Side-chain substitutions in a nanobody against the chromophore lyase CpcS/CpeS

Our starting design is a 115-residue nanobody that sits mainly against the beta strands of its target, the cyanobacterial chromophore lyase CpcS/CpeS. Every structure and binding effect here is computed rather than measured.

Target sequence: MSDTPAFPPEEIGAFLRFCAGEWMSLRSEFALGEAEAAGHEAGEGDEWHSSERGELVVTFLEPAAGHGPGGLRVGPRNSPQRELHFSSDGRFSSGAAGTPAEATLLEGEWELWPDGSLELRLQQEGREVRERIWFTKPNLRLRSTVERQGDGSPERASFSSEIRRVSRPAAGS

Starting design: QLQLVESGGGLVQAGGSMRLSCAASRNIRFFSMGWHRQAPGKQRELVAKIYKTSTDYADSVKGRFTISRDNTKNTVYLQMNSLKVEDTAVYYCAALDFLELLRYWGQGTQVTVSS

Co-folded model of the target and the binder:
Amino acid sequence: MSDTPAFPPEEIGAFLRFCAGEWMSLRSEFALGEAEAAGHEAGEGDEWHSSERGELVVTFLEPAAGHGPGGLRVGPRNSPQRELHFSSDGRFSSGAAGTPAEATLLEGEWELWPDGSLELRLQQEGREVRERIWFTKPNLRLRSTVERQGDGSPERASFSSEIRRVSRPAAGS
Amino acid sequence: QLQLVESGGGLVQAGGSMRLSCAASRNIRFFSMGWHRQAPGKQRELVAKIYKTSTDYADSVKGRFTISRDNTKNTVYLQMNSLKVEDTAVYYCAALDFLELLRYWGQGTQVTVSS
Repeated sequence: MSDTPAFPPEEIGAFLRFCAGEWMSLRSEFALGEAEAAGHEAGEGDEWHSSERGELVVTFLEPAAGHGPGGLRVGPRNSPQRELHFSSDGRFSSGAAGTPAEATLLEGEWELWPDGSLELRLQQEGREVRERIWFTKPNLRLRSTVERQGDGSPERASFSSEIRRVSRPAAGS
Repeated sequence: QLQLVESGGGLVQAGGSMRLSCAASRNIRFFSMGWHRQAPGKQRELVAKIYKTSTDYADSVKGRFTISRDNTKNTVYLQMNSLKVEDTAVYYCAALDFLELLRYWGQGTQVTVSS
């Protein structure tokens, strides 16, 4: 009766493992700052919004020595671009895949909220980035990211809608 | 993905000037762009950074170096004046994309200041 796992994941390690998979991603980006309010510059068209579809491969990274929540490697198929590493104390790091040097890492904080969303927060160079990641269904993942300037005004945002690929054709195209 | 390619390095005499360029493979409008350097036996250090019109410099280069950008060419520059022997280093272009939580690096260009 009670062997059905809770949904959404309620613990950070379970959340990260649930992120793993192959996803079809639609990512929209929005320019929100004053430059974009005046950003209808001659010849450029409307650059306040853009969208991109693509495949996203997310791999769960086992925690070192079996301790802690673990991490994620994220990127297009055969082209991982970033790794996230999570600590039990509510911190995370973000860096380019395959580049573990500390000079390339960004560091921030994570929080798994009661509504089942994971929040990532980072402050760097006087700016703040907040990303929320959640599942509305087991195979539908959403991500929302807002970058704010030091005065709190929004600069950029993105939203990604990601549908988990349930099966992969053996060959073909 | 963002690729960064530095150019303009080389040999210069102390007191001289040099301009470095960093060409980006895509629009850098929303990136925090910067120059870092690594001297032999030392850690990589920030030299200058620019975001929009806001600039910041390491104390050791203030008044001598100027960072600037040309978004129509997706290029960032470092004008280095009154060069000193201690400015000798490999100079790296860097770009920080807050929306993707990533910092990108170029391969570096050598600057050698001879006395």

Numbering runs sequentially along each chain, without an antibody scheme. The binder's CDR3 loop supplies much of the interface: Leu96, Phe98, Leu99 and Leu101 lie against the strands, while Asp97, Glu100 and Arg103 form salt bridges with target Arg156, Arg27 and Glu125, respectively. CDR1 and CDR2 add contacts around target Glu125 and Glu155. Each design is compared with the best so far, which we call the parent sequence.

Binder Leu99 rests against target Glu29, Thr145, Arg156 and Ala157. Does Leu99Phe give better affinity than the parent sequence has?

Result: No, poorer predicted affinity. The variant has no reliable pose from which to read contacts. A flat, rigid ring may suit this spot less well than branched leucine.

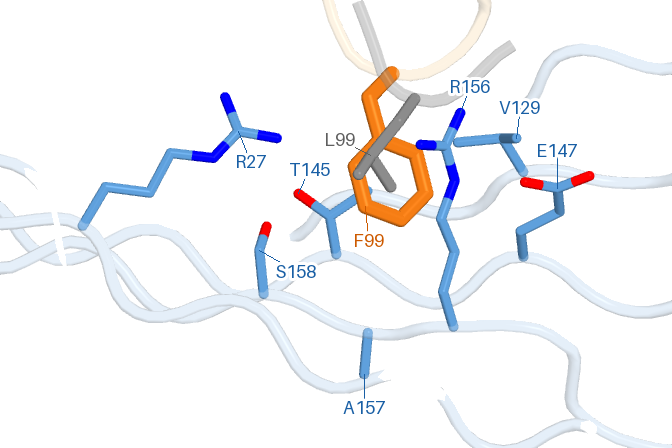
Leu99Phe near target Thr145, Arg156 and Ala157, with the old side chain gray, the new one orange and target residues blue. The close-ups each come from a single predicted structure, whose polar contacts are dashed; a bond that most other predictions lack is treated as absent in the text.

In CDR1, binder Ser32 hydrogen-bonds to target Glu125. Is binding impaired by Ser32Gly?

Result: Yes, predicted binding is severely impaired, and the binder's placement is uncertain. Glycine removes the hydroxyl and frees the backbone, so a looser CDR1 could matter as much as the missing bond, or more.

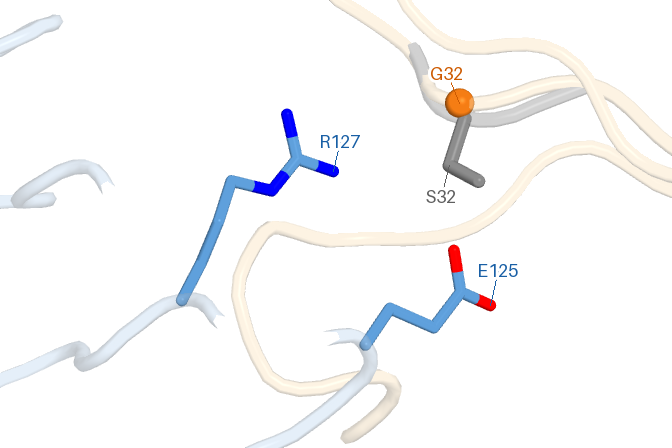
Ser32Gly overlaid on the parent's pose, with target Glu125 and Arg127.

Binder Leu101 meets a hydrophobic patch of target Phe92, Leu122 and Val129, and its backbone hydrogen-bonds to target Ser94. Which direction does binding move with Leu101Val?

Result: Sharply downward, in the prediction. No dependable pose emerges. Valine is shorter and branches next to the backbone, so it probably cannot reach as far into the patch.

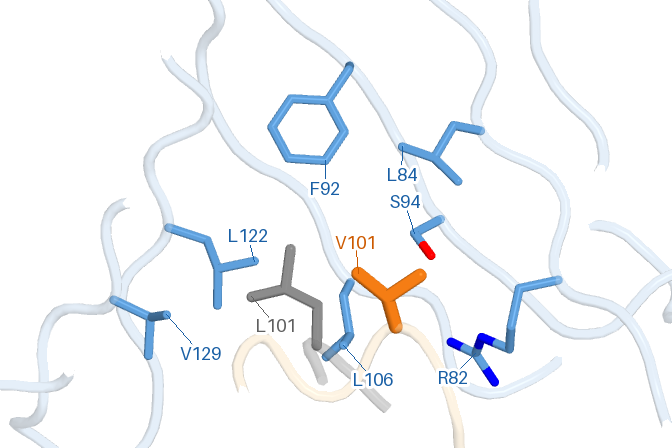
Leu101Val with target Phe92, Ser94, Leu122 and Val129.

Binder Phe31, in CDR1, has no consistent contact with the target. Would Phe31Leu leave the nanobody binding any differently?

Result: Yes, it is predicted to bind more strongly, and Phe31Leu joins the parent sequence. Leu31 only grazes target Arg156. Elsewhere, binder Gln1 gains a hydrogen bond to target Gln81, and binder Phe98 reaches target Gln123 and Glu128. The benefit may be indirect, arising from how the loops settle.

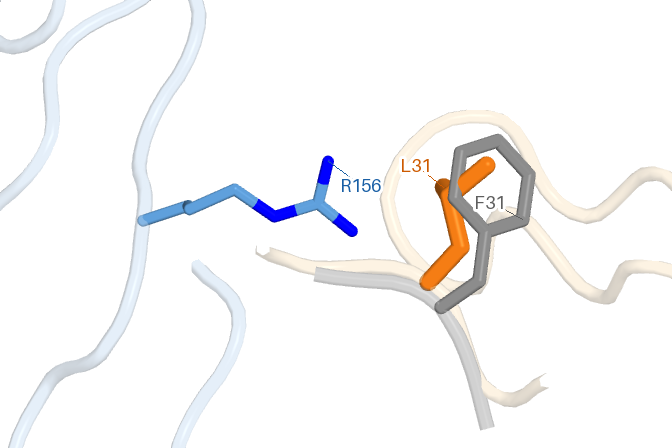
Phe31Leu beside target Arg156.

Return to binder Leu101, against target Phe92, Leu122 and Val129. Is binding better after Leu101Met, or not?

Result: Better, yes, as modelled, and Leu101Met is carried forward. Methionine keeps those contacts and the backbone bond to target Ser94 while adding target Leu120. Its longer, flexible chain plausibly fills the patch more fully. A close approach between the negative charges of binder Glu100 and target Glu29 also disappears.

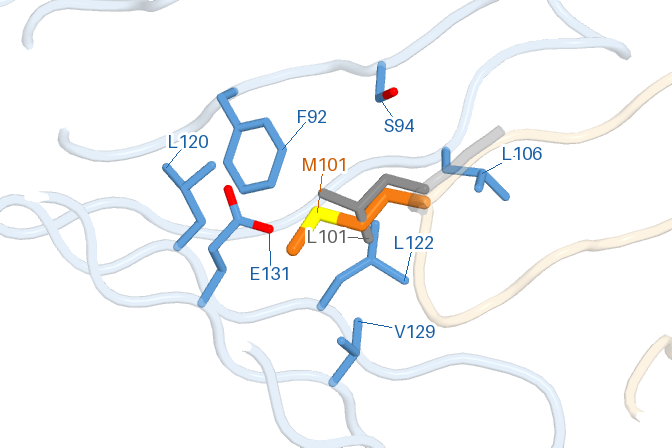
Leu101Met with target Phe92, Leu120, Leu122 and Val129.

The target residues around binder Leu99 include polar Glu29, Thr145 and Arg156. Is binding diminished in the Leu99Asn variant?

Result: Yes, predicted binding is diminished. Asparagine hydrogen-bonds to target Arg27, Glu29, Thr145 and Ser158, and through its backbone to target Glu147. These bonds may fail to repay the cost of stripping water from the amide and giving up leucine's nonpolar surface.

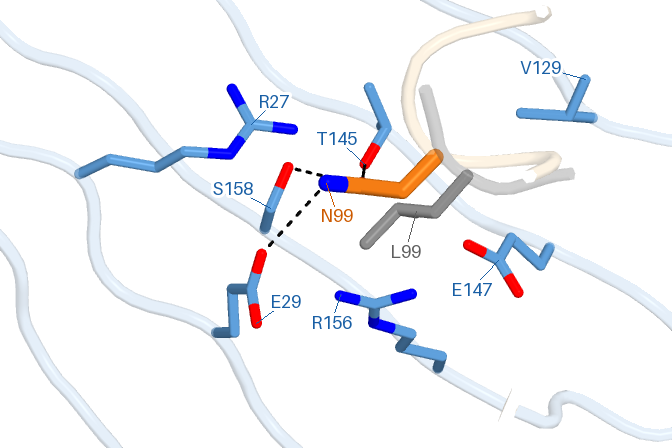
Leu99Asn with target Arg27, Glu29, Thr145 and Ser158.

Binder Lys49, in CDR2, now just brushes target Glu125. Does Lys49Leu give better affinity than the parent sequence has?

Result: No, about equal predicted affinity, so lysine stays. Leucine leans on target Glu125, while small gains and losses appear elsewhere. The positive charge here seems to contribute little.

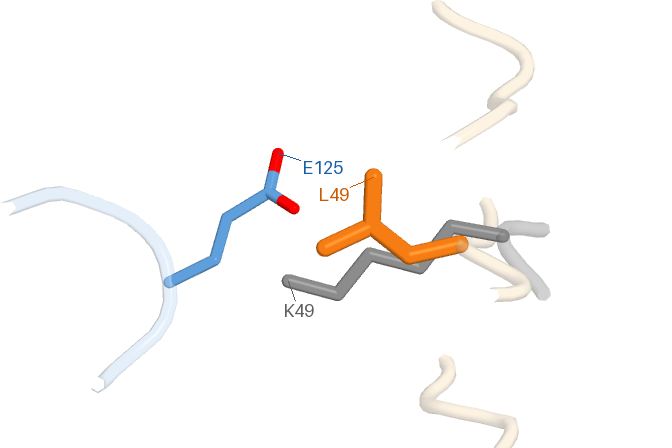
Lys49Leu beside target Glu125.

Binder Phe98 lies across target Leu122, Gln123, Gln124, Arg127, Glu128, Val129 and Glu147. Is binding impaired by Phe98Tyr?

Result: Yes, impaired in the prediction. Tyrosine hydrogen-bonds to the backbone of target Gln124 but loses target Gln123, Glu128 and Val129, and binder Ser32 loses its bond to target Glu125. Accommodating the hydroxyl may draw the ring out of a better position.

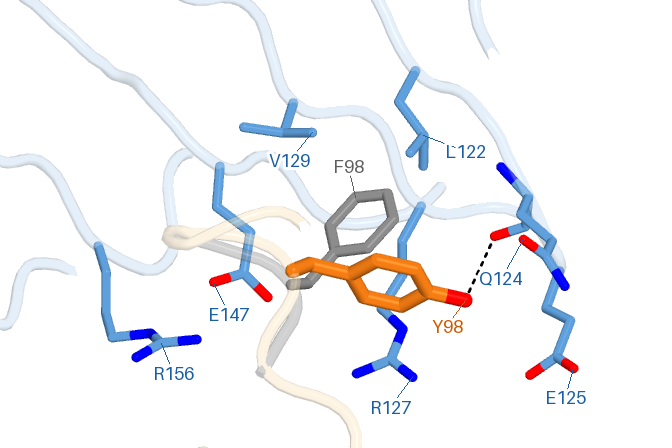
Phe98Tyr with target Leu122, Gln124, Arg127 and Glu147.

Binder Leu99 still touches target Glu29, Thr145, Arg156 and Ala157. Which direction does binding move with Leu99Tyr?

Result: Predicted binding moves steeply downward. Tyrosine hydrogen-bonds to target Arg27 and Ser158, but binder Ser32 loses its bond to target Glu125, and binder Tyr51 its bonds to target Arg127 and Gln149. Fitting the ring here may shift the other loops.

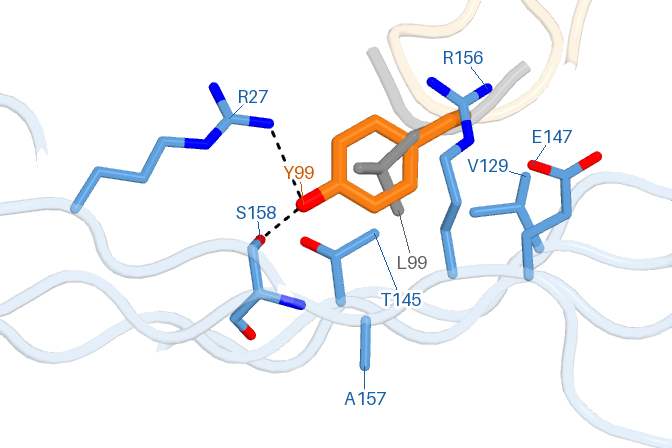
Leu99Tyr with target Arg27, Thr145, Arg156 and Ser158.

Binder Asp97 forms a salt bridge with target Arg156. Would Asp97Trp leave the nanobody binding any differently?

Result: Yes, it is expected to bind far more weakly. The complex cannot be modelled with confidence. Tryptophan removes the complementary charge and adds considerable bulk, and either could be responsible.

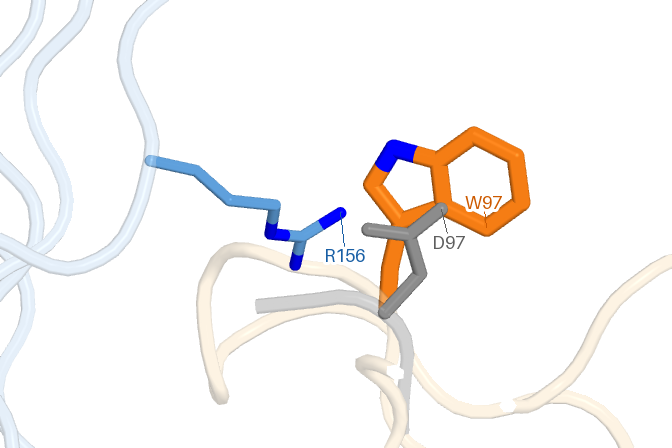
Asp97Trp overlaid on the parent's pose, with target Arg156.

In CDR1, binder Phe30 covers target Ala31, Glu155 and Arg156. Is binding better after Phe30Leu, or not?

Result: Not better; predicted binding is essentially unchanged, and phenylalanine stays. Leucine retains only target Arg156, which suggests the ring's wider reach is dispensable. The bond from binder Ser32 to target Glu125 also goes, so losing that bond is unlikely by itself to explain the earlier declines.

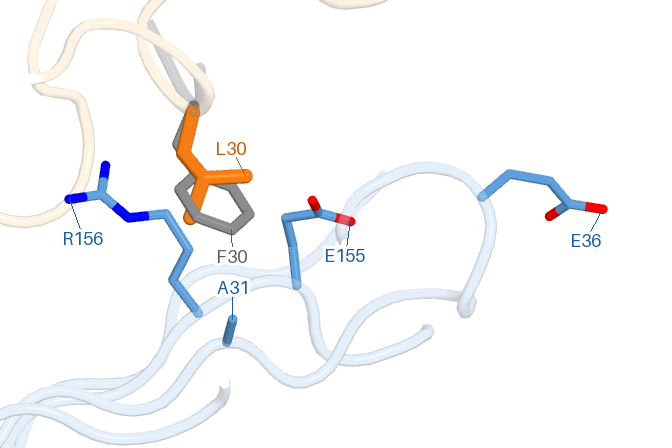
Phe30Leu with target Ala31, Glu155 and Arg156.

In CDR2, binder Lys52 pairs its charge with target Glu155. Is binding diminished in the Lys52Asn variant?

Result: Yes, diminished, as computed. The shorter, neutral asparagine loses the salt bridge and makes only glancing contact with target Glu36. Unlike binder Lys49, this lysine appears to supply a useful charge.

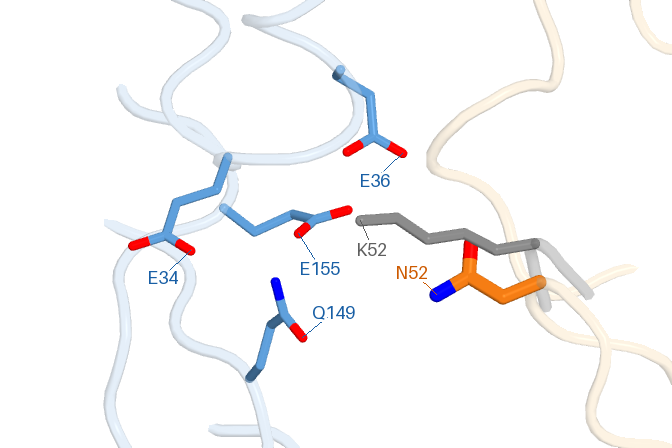
Lys52Asn with target Glu36, Gln149 and Glu155.

Consider binder Phe98 again, whose target neighbours include Leu122, Gln123, Glu128 and Val129. Does Phe98Trp give better affinity than the parent sequence has?

Result: No, poorer predicted affinity. Tryptophan keeps much of the same footprint but loses target Gln123 and Glu128, and binder Ser32 and Tyr51 lose their respective bonds to target Glu125 and Gln149. The larger ring may fit less comfortably.

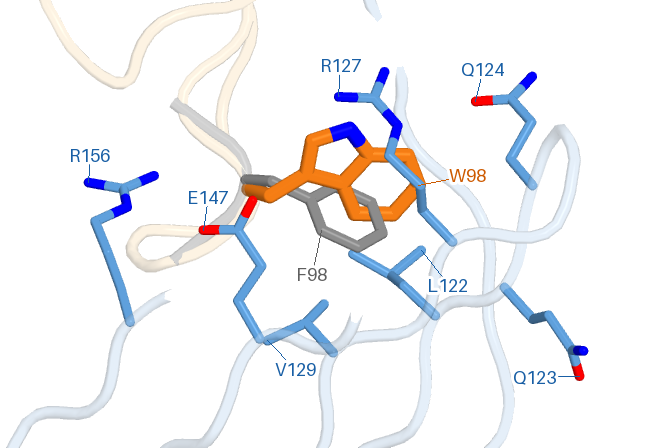
Phe98Trp with target Leu122, Gln124, Arg127 and Val129.

Binder Leu99 remains against target Glu29, Thr145, Arg156 and Ala157. Is binding impaired by Leu99Trp?

Result: Yes, modelled binding is impaired. Tryptophan gains target Arg27 and Ser158 but leaves Glu29, and the salt bridge from binder Asp97 to target Arg156 breaks. Shape probably matters here as well as size, since the smaller tyrosine fares worse still.

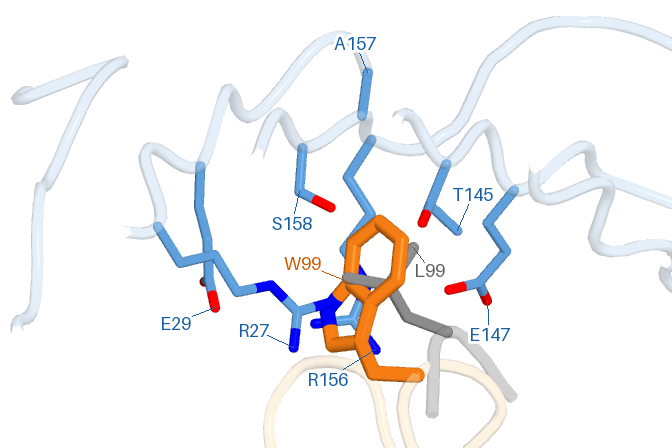
Leu99Trp with target Arg27, Thr145, Arg156 and Ser158.

The ring of binder Phe98 spans target Leu122 to Gln124 and Arg127 to Val129, along with Glu147. Which direction does binding move with Phe98Leu?

Result: Upward, by prediction, and Phe98Leu enters the parent sequence. Leucine keeps only target Arg127, Glu128, Val129 and Glu147. However, binder Leu96 now reaches target Gln124 and Glu125, and the backbone of binder Leu99 bonds to target Glu147. A smaller side chain may let its neighbours sit closer.

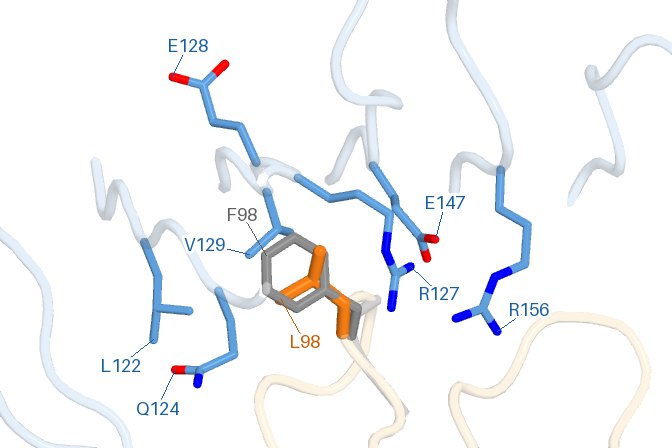
Phe98Leu with target Arg127, Glu128, Val129 and Glu147.

Binder Leu98 now nestles against target Arg127, Glu128, Val129 and Glu147. Would Leu98Ala leave the nanobody binding any differently?

Result: Yes, it is predicted to bind more weakly. Alanine touches only target Glu147, so a methyl group is probably too small to fill the site.

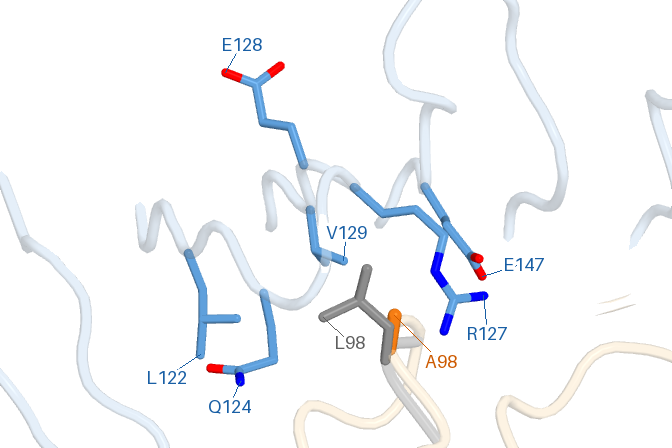
Leu98Ala with target Arg127, Glu128, Val129 and Glu147.

Binder Leu96 contacts target Leu106, Gln124 and Glu125. Is binding better after Leu96Tyr, or not?

Result: It is not; predicted binding is much worse. Tyrosine keeps target Leu106 and Gln124 but loses Glu125, and the backbone bond from binder Leu99 to target Glu147 disappears. The ring may displace CDR3, though these modest changes do not fully explain so large a drop.

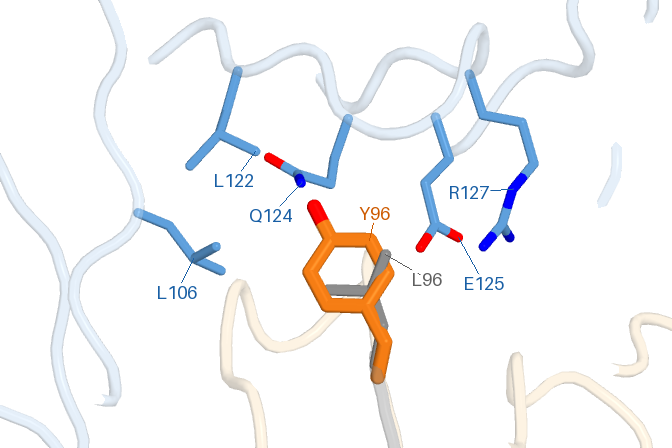
Leu96Tyr with target Leu106, Gln124 and Glu125.

The best design overall is Phe31Leu/Phe98Leu/Leu101Met, with a confidently modelled interface and far better predicted binding than the starting design.

Its sequence: QLQLVESGGGLVQAGGSMRLSCAASRNIRFLSMGWHRQAPGKQRELVAKIYKTSTDYADSVKGRFTISRDNTKNTVYLQMNSLKVEDTAVYYCAALDLLEMLRYWGQGTQVTVSS

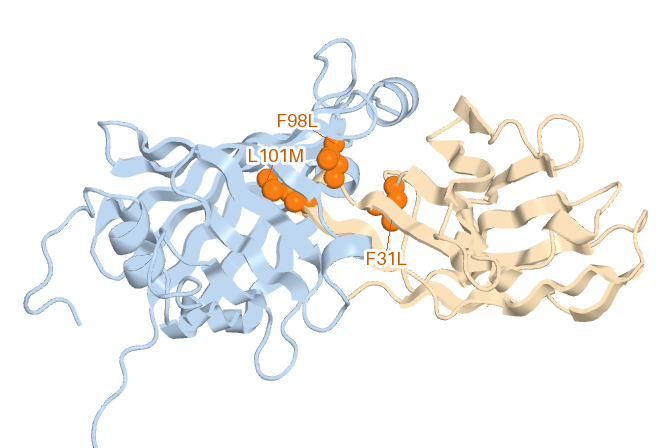
The whole complex, with the target pale blue, the binder pale orange and the Phe31Leu/Phe98Leu/Leu101Met side chains as orange spheres.

What, then, does this target want from a binder? The predictions favor a CDR3 that lays medium-sized, nonaromatic hydrophobic side chains on the strands: leucine at binder positions 96, 98 and 99, and methionine at 101 against target Phe92, Leu122 and Val129. Around that core, they favor binder Asp97 opposite target Arg156 and binder Lys52 opposite target Glu155. In CDR1 they prefer serine to glycine at 32 and leucine to phenylalanine at 31, while binder positions 30 and 49 accept leucine with little effect.

The predictions argue against aromatic rings at binder positions 96 through 99, against trimming 98 to alanine or 101 to valine, and against removing those paired charges. Above all, they favor a well-fitting leucine at 98 and 99 over the alternatives tried, even those that offer more contacts or extra hydrogen bonds.